# Side-chain chemistry at an antibody interface with DNA polymerase III subunit chi

A site that mixes hydrophobic side chains with charged and polar groups asks a binder to cover the former without burying the latter unpaired. The chi subunit of bacterial DNA polymerase III posed this problem for an antibody Fv. All structures and binding changes described here were predicted computationally, not observed.

Target sequence: MTQVDFYILKEQAKANRYMLACRLVEKIYHQGRRVFIHTVSNEEARHMDRLLWTFRQGSFVPHAQLQDANSAVTPVIIGCGGDAVEESDVLINLTTDVPNFFSRFERVAEVIDKEPELKTAGRERFRFYRDRGYPLNTHEIS

Starting design: VH: QVQLVQSGAEVKKPGASVKVSCKASGYTFTRHGIHWVRQAPGQRPEWMGWILPYDGSTKYSQKFQDRVNLTRDTSASTVFMELINLRFEDTAIYYCIRDYDDDPWGQGTLVTVSS VL: EIVLTQSPLSLPVTLGQPASISCRSSQDLSSFLGGSFLNWFQQRPGQSPRRLIYKASNRDSGVPDRFSGSGSGTDFTLRISRVEAEDIGVYYCMQNSRSQKTFGQGTRLEIK

The predicted pose of the binder on its target:
């Protein structure tokens, strides 16, 4: 029973979707949970990889891109596509579509950035989950 | 207005099976998940599983996964809980619940397992 | 599996006096950006359980002001400021942090 949380960046928010994802990852990791960050491309995956080292001084969240990950020691994995078939705890979705593997996960964090086209894609993903009866929670980020 | 109406009480022997129905009304059946919870006399409620009427997807508790089957009939707006290989400790009231954990409960179905 | 441990399991109280029920979780129930995945239910004699508190501290619709929830992480408390006769029943905590839901053992509230 996948539970879905929408994290919506308000117009006045200083963070973007990548910074918000870093904040979410840190919280989830400290609760002892695993995270898969789903990106549209390997380029975005590399951006998230670098940002997790630098977004906050003193943050030391173990992470790796999917091709480099050892699941026994790496609680945060970054990649694109369904290649992370052994991951089933928390999904952070940085893409514009609902990934077809979403229901394997216990929780999905949908991140909605401020740009108009990203908002439109976010509304489509919200309708997808709502029309199917998945539990939904919404969080506005300022 | 929203209602979940369950089938009547049942008496079963050990080793038999039971199938409890839960008919939904007052809302769009395919837009809400249904949970099943049981409560033995004097005991805490136990979550058994969940079904998504939209496509029939299910998730079961580890305790029950080998003995419980959840199904639905969208044309009848009804979900079914089947529990097989009944034991004395399966004597309980069985509830269907709309959505996550806070929406209407069915009235409950007493299943008694006795020899 | 997340285990919830309630204390006390039996709670005799005098009408008009406060009551307090504890729930401890084997795992941290904090949500990612605030709140906790912990609910409180009341079950009156002969009735199905009714939710009182969700996300540790939010009172459900129609629940009297005398009920309040507090706590975070692994330790949670349900308080009744002034017990009334209608409050007789069993109180359960329940977690929804994981898909496999679990309940506490229950606390039986009864009038002395």

Binder residues are marked heavy or light, unmarked residues are the target's, and numbering is sequential along each chain. Each trial modified the best design so far, called the parent.

## Light L to V at position 29, F to L at 37 and S to Q at 97

Introducing these substitutions increased predicted affinity, and all were carried forward. Light S97 had made a backbone hydrogen bond to R33; glutamine hydrogen-bonded to Q31 and R33 and made a backbone bond to R107. Light L37 largely gave up phenylalanine's packing against R107, while light position 29 had no steady contact either way. Nearby, light D28 gained a salt bridge to K27. Glutamine's reach plausibly helped, but its contribution was not isolated.

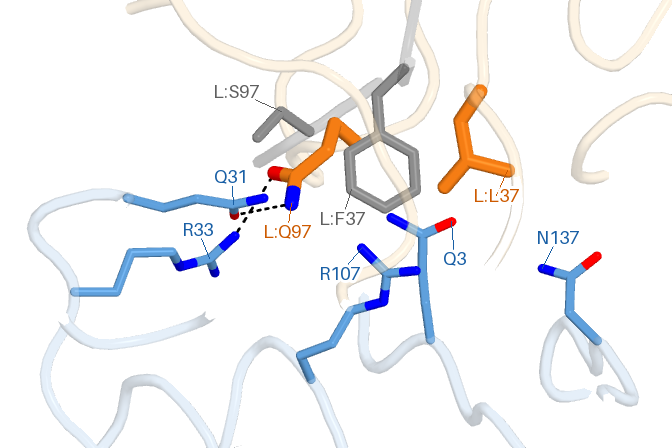
Light S to Q at position 97 and F to L at 37 near Q31, R33 and R107, with old side chains gray, new ones orange and target residues blue. Here and below, any dashes link polar atoms that lie close in one sampled model; the discussion ignores those that don't recur across predictions.

## Heavy L to F at position 52 and Y to F at 100

After these substitutions, predicted affinity was much lower, and no reliable complex emerged. In the parent, heavy L52 lay against G133 and Y134, and heavy Y100 hydrogen-bonded to N137. Crowding at the first position or removal of the hydroxyl at the second could have been responsible.

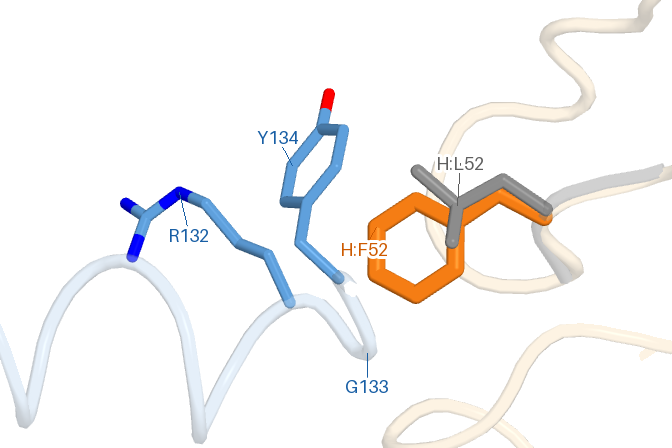
Heavy L to F at position 52, overlaid on the parent's pose beside G133 and Y134.

## Heavy D to E at position 101

Under this substitution, modelled affinity went up, and heavy E101 was kept. Neither acid made steady target contact. Neighbouring heavy Y100 gained packing and a hydrogen bond to the backbone of L136, while light D28 lost its salt bridge, so the benefit was probably indirect.

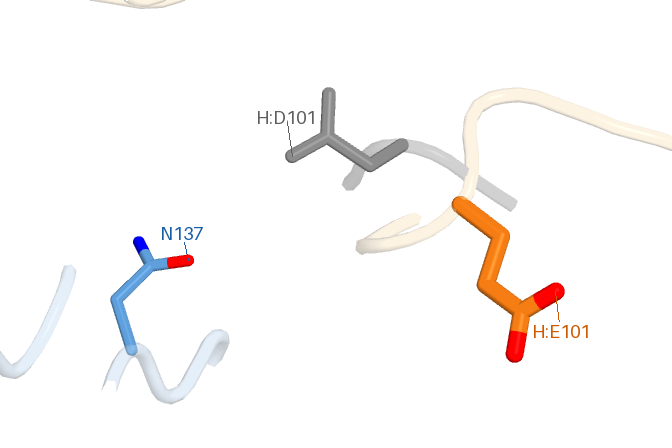
Heavy D to E at position 101, shown with N137.

## Heavy H to L at position 32

With this leucine, the binder was predicted to be far looser than the parent. Both side chains only grazed G133, although heavy Y100 lost its bond to L136. These small changes did not explain so large a penalty.

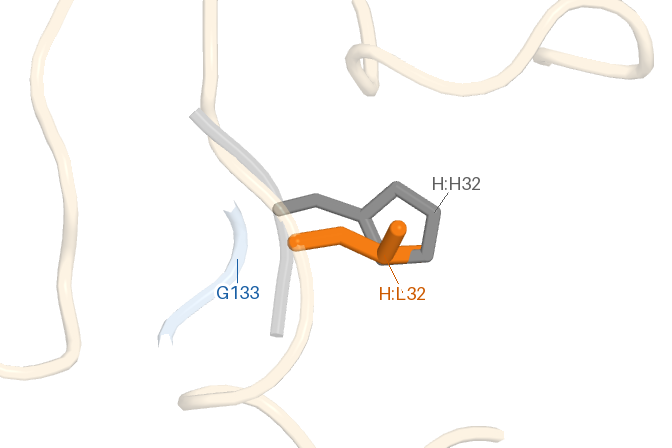
Heavy H to L at position 32 beside G133.

## Light S to G at position 31

The change to glycine was computed to be affinity-reducing. Light S31 had hydrogen-bonded to D5, R107 and H139, with a backbone bond to Y7; glycine made only a backbone bond to Q31. Removing the hydroxyl probably dismantled a polar network and may have loosened the loop.

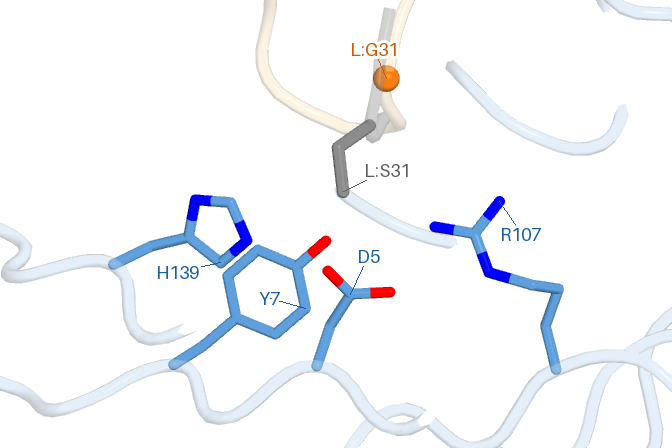
Light S to G at position 31 among D5, Y7, R107 and H139.

## Light R to K at position 98

On this prediction, lysine would make binding weaker. Light R98 had packed against R33, despite their like charges, and formed a salt bridge with E106. Lysine merely brushed Q3 and R33, suggesting that arginine's flat guanidinium group supplied more than positive charge.

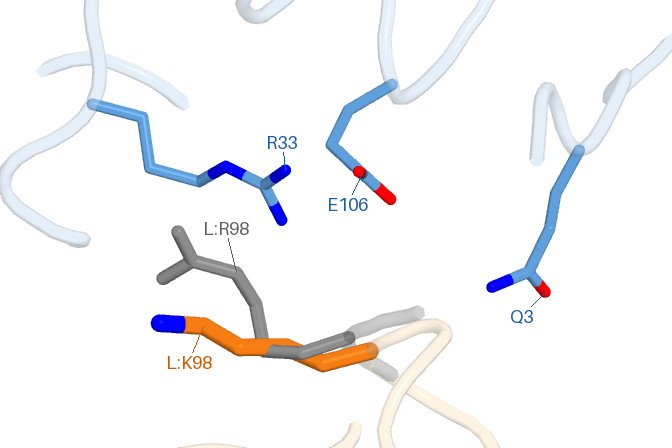
Light R to K at position 98 near Q3, R33 and E106.

## Heavy D to M at position 55 and light R to T at 98

Introducing this pair greatly decreased predicted affinity and left the binding geometry uncertain. Heavy D55 had scarcely met Y134, whereas light R98 had engaged R33 and E106. Short, neutral threonine could not replace that salt bridge, making it the likelier, though unproven, cause.

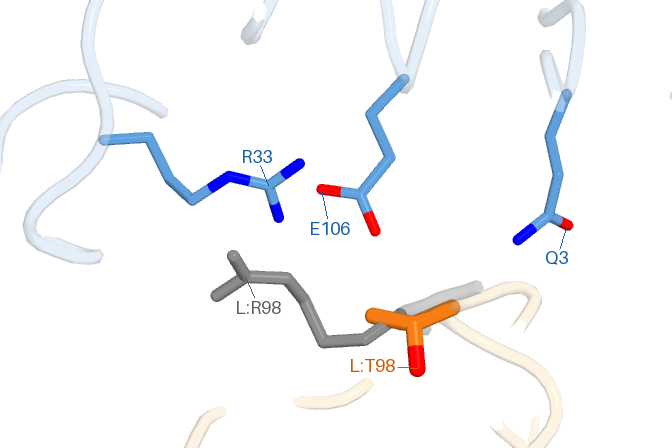
Light R to T at position 98, overlaid on the parent's pose near R33 and E106.

## Light G to D at position 34 and S to Q at 99

After these changes, expected affinity was far lower, with no dependable placement of the binder. Light G34 had skirted Y7 and H139, and light S99 had bonded to E106 through both backbone and side chain. Either site may have lacked room for a larger residue.

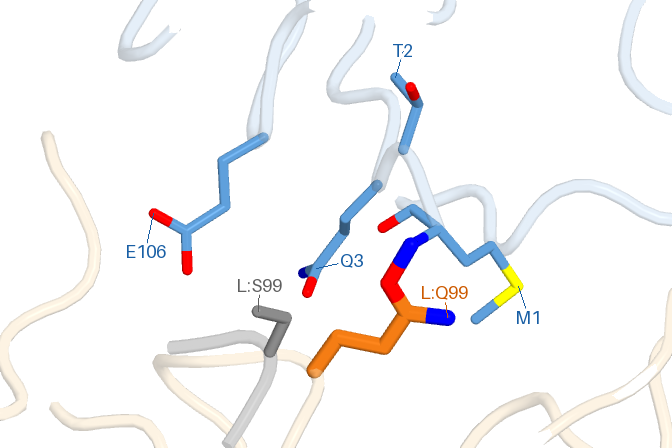
Light S to Q at position 99 near M1, Q3 and E106.

## Heavy D to E at position 55, heavy T to I at 58 and light R to Y at 98

Under these substitutions, computed affinity went down sharply. Heavy E55 gained a hydrogen bond to Y134, and heavy position 58 remained marginal to M1. Light Y98 lost arginine's salt bridge and packing, while light N96 and Q97 lost hydrogen bonds. Disruption of this light-chain loop probably outweighed the gain.

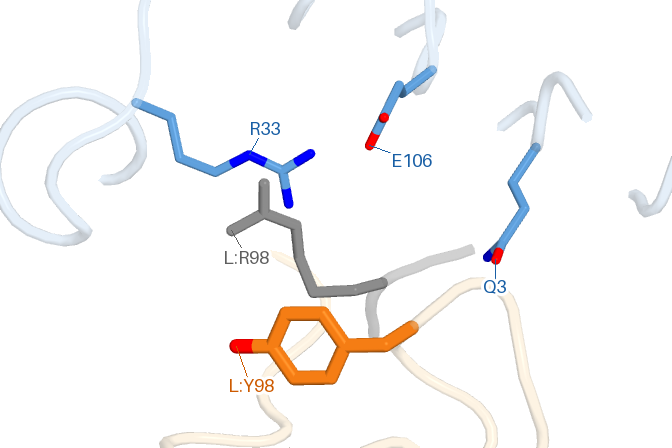
Light R to Y at position 98 near Q3, R33 and E106.

## Heavy L to M at position 52, light F to A at 32 and light K to R at 55

This variant was predicted to bind far more loosely than the parent and could not be placed reliably. Light F32 had packed against I28, Q31, V90 and R107, a surface alanine could hardly cover. Heavy L52's packing and light K55's hydrogen bond to N137 were also at stake, so the cause remained unresolved.

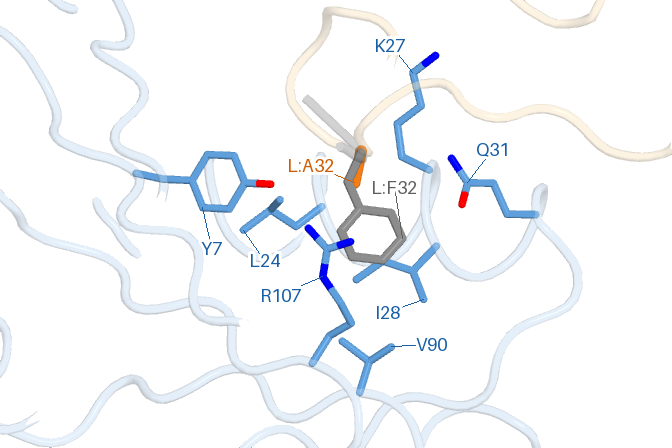
Light F to A at position 32, overlaid on the parent's pose near I28, V90 and R107.

## Heavy Y to F at position 54, heavy D to V at 55 and light D to Y at 28

The combination was modelled as strongly affinity-reducing. Heavy F54 kept tyrosine's packing on R132 and added D131, heavy V55 made no steady contact, and light Y28 met Q31 as aspartate had. Hydrogen bonds were lost from heavy Y100 and light S31 and Q97, suggesting a cost spread across the interface.

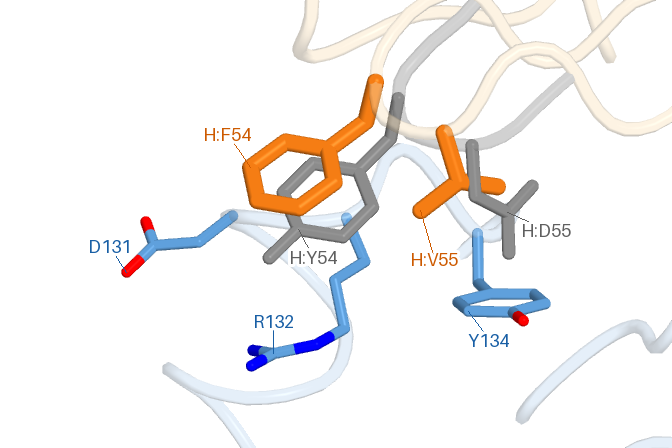
Heavy Y to F at position 54 and D to V at 55 near D131, R132 and Y134.

## Heavy T to F at position 58 and light G to P at 35

On this prediction, the pair would make binding stronger, and both entered the parent. Light P35 packed against H139, where glycine had made no steady contact, while heavy F58 lost threonine's glancing contact with M1. Light S30 and S99 gained hydrogen bonds, although heavy Y100 released L136 and light S31 released H139. Proline may have stiffened its loop favorably, but neither substitution was tested alone.

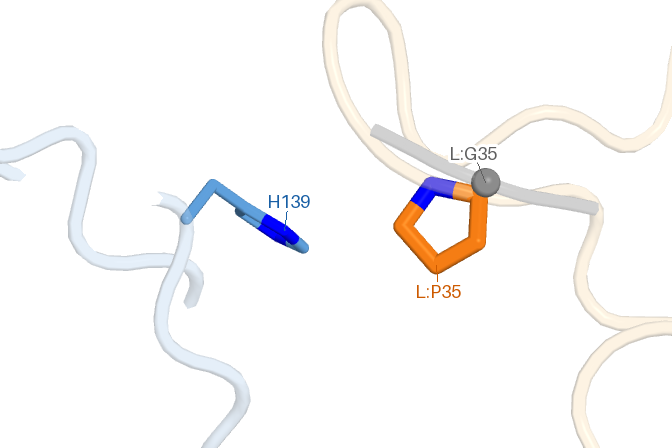
Light G to P at position 35 beside H139.

## Heavy G to R at position 33, light F to W at 32 and light G to F at 34

Introducing these larger residues markedly decreased predicted affinity, and no trustworthy pose resulted. Heavy G33 had lain near G133, light G34 near Y7 and H139, and light F32 was already well packed. Crowding or lost glycine flexibility offered plausible explanations.

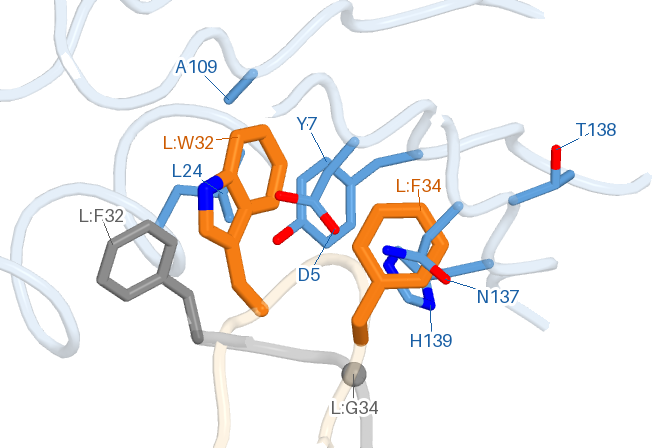
Light F to W at position 32 and G to F at 34, overlaid on the parent's pose near Y7, L24 and H139.

## Heavy R to T at position 31, light D to E at 28 and light L to T at 33

After these substitutions, modelled affinity was much lower and the complex was poorly defined. Heavy R31 had formed a salt bridge with D131, light D28 had touched Q31, and light L33 had packed against Y7, R23 and L24. The threonines removed a charge and hydrophobic surface, either of which could have mattered.

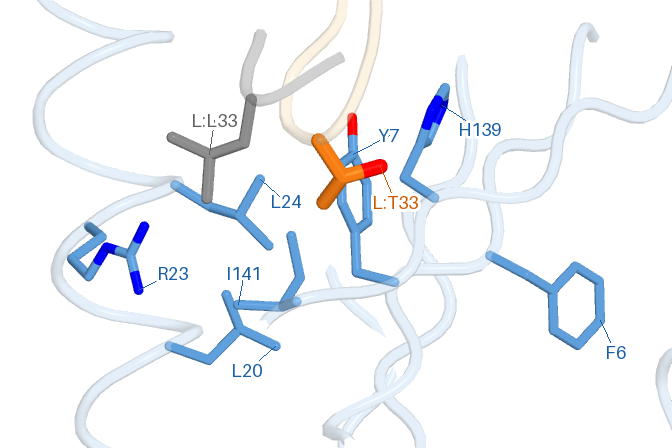
Light L to T at position 33, overlaid on the parent's pose near Y7, R23 and L24.

## Heavy Y to F at position 54, light L to F at 33 and light Q to D at 97

Under this combination, predicted affinity fell steeply. Heavy F54 still met R132, light F33 added contacts with L20 and K27, and light D97 replaced glutamine's hydrogen bonds with salt bridges to R33 and R107. Light S30, however, lost its bonds to Q31, hinting that the new contacts displaced existing ones.

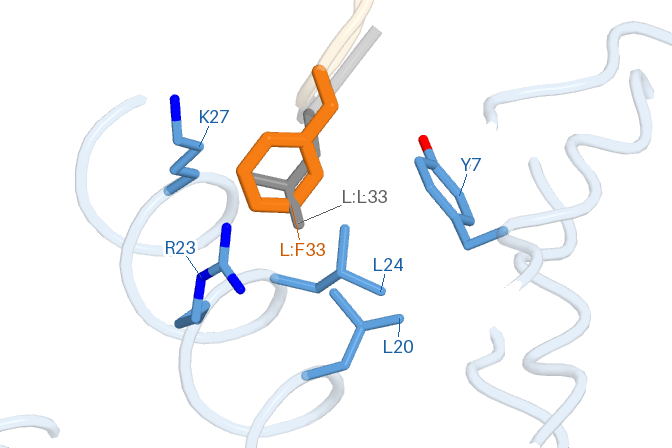
Light L to F at position 33 among Y7, L20, R23, L24 and K27.

## Light L to F at position 33

With this phenylalanine alone, the binder was expected to be far looser than the parent. The ring again reached L20 and K27, but light F32 lost its packing on R107 and light P35 its packing on H139. This substitution thus sufficed for a large penalty, perhaps because its bulk shifted the loop.

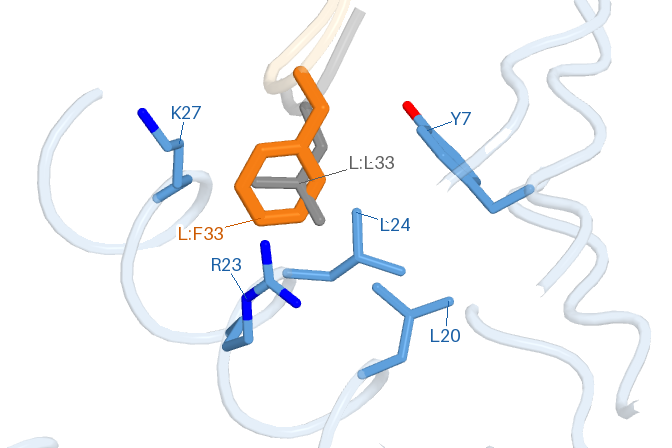
Light L to F at position 33 near Y7, L20, L24 and K27.

## Light F to M at position 32 and R to K at 98

The pair was predicted to be strongly affinity-reducing. Light M32 kept I28 and R107 but exchanged Q31 and V90 for D5, Y7 and A109, while light K98 lost the E106 salt bridge. Lysine alone had cost less in an earlier parent, so methionine may have added to the penalty.

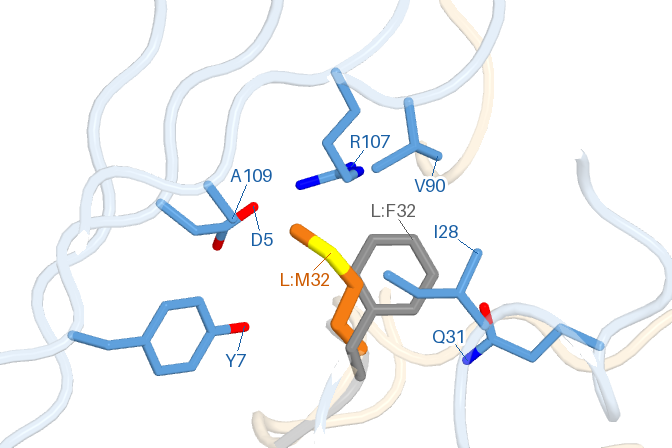
Light F to M at position 32 near Y7, I28, V90 and R107.

## The resulting design and what the target favored

The best design carried heavy F58 and E101 with light V29, P35, L37 and Q97. It was predicted to bind far better than the start, through a confidently modelled interface.

Final design: VH: QVQLVQSGAEVKKPGASVKVSCKASGYTFTRHGIHWVRQAPGQRPEWMGWILPYDGSFKYSQKFQDRVNLTRDTSASTVFMELINLRFEDTAIYYCIRDYEDDPWGQGTLVTVSS VL: EIVLTQSPLSLPVTLGQPASISCRSSQDVSSFLGPSLLNWFQQRPGQSPRRLIYKASNRDSGVPDRFSGSGSGTDFTLRISRVEAEDIGVYYCMQNQRSQKTFGQGTRLEIK

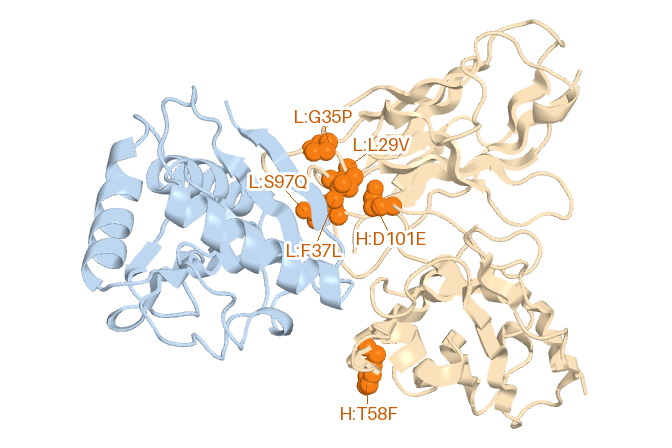
The final complex, with the target pale blue, the binder pale orange and substituted side chains as orange spheres.

The predictions favored closely sized hydrophobic residues: phenylalanine at light 32 against I28 and V90, and leucine at light 33 against Y7 and L24. Around them, they favored serine at light 31 and arginine at light 98, which paired with E106 alongside light S99. Glutamine at light 97 and proline at light 35 were supported only in combinations, whereas glutamate at heavy 101 helped alone, apparently indirectly. Heavy R31 supplied a positive charge for D131, heavy L52 and Y54 covered R132 to Y134, and heavy H35 and W50 packed against M1.

The predictions disfavored replacing light R98 even with lysine, removing the light S31 side chain, and placing phenylalanine at light 33 or leucine at heavy 32. Every combination that altered light F32, light G34 or heavy L52 also fared poorly. Preserving the fit of neighbouring residues appeared to matter more than adding contacts at any one position.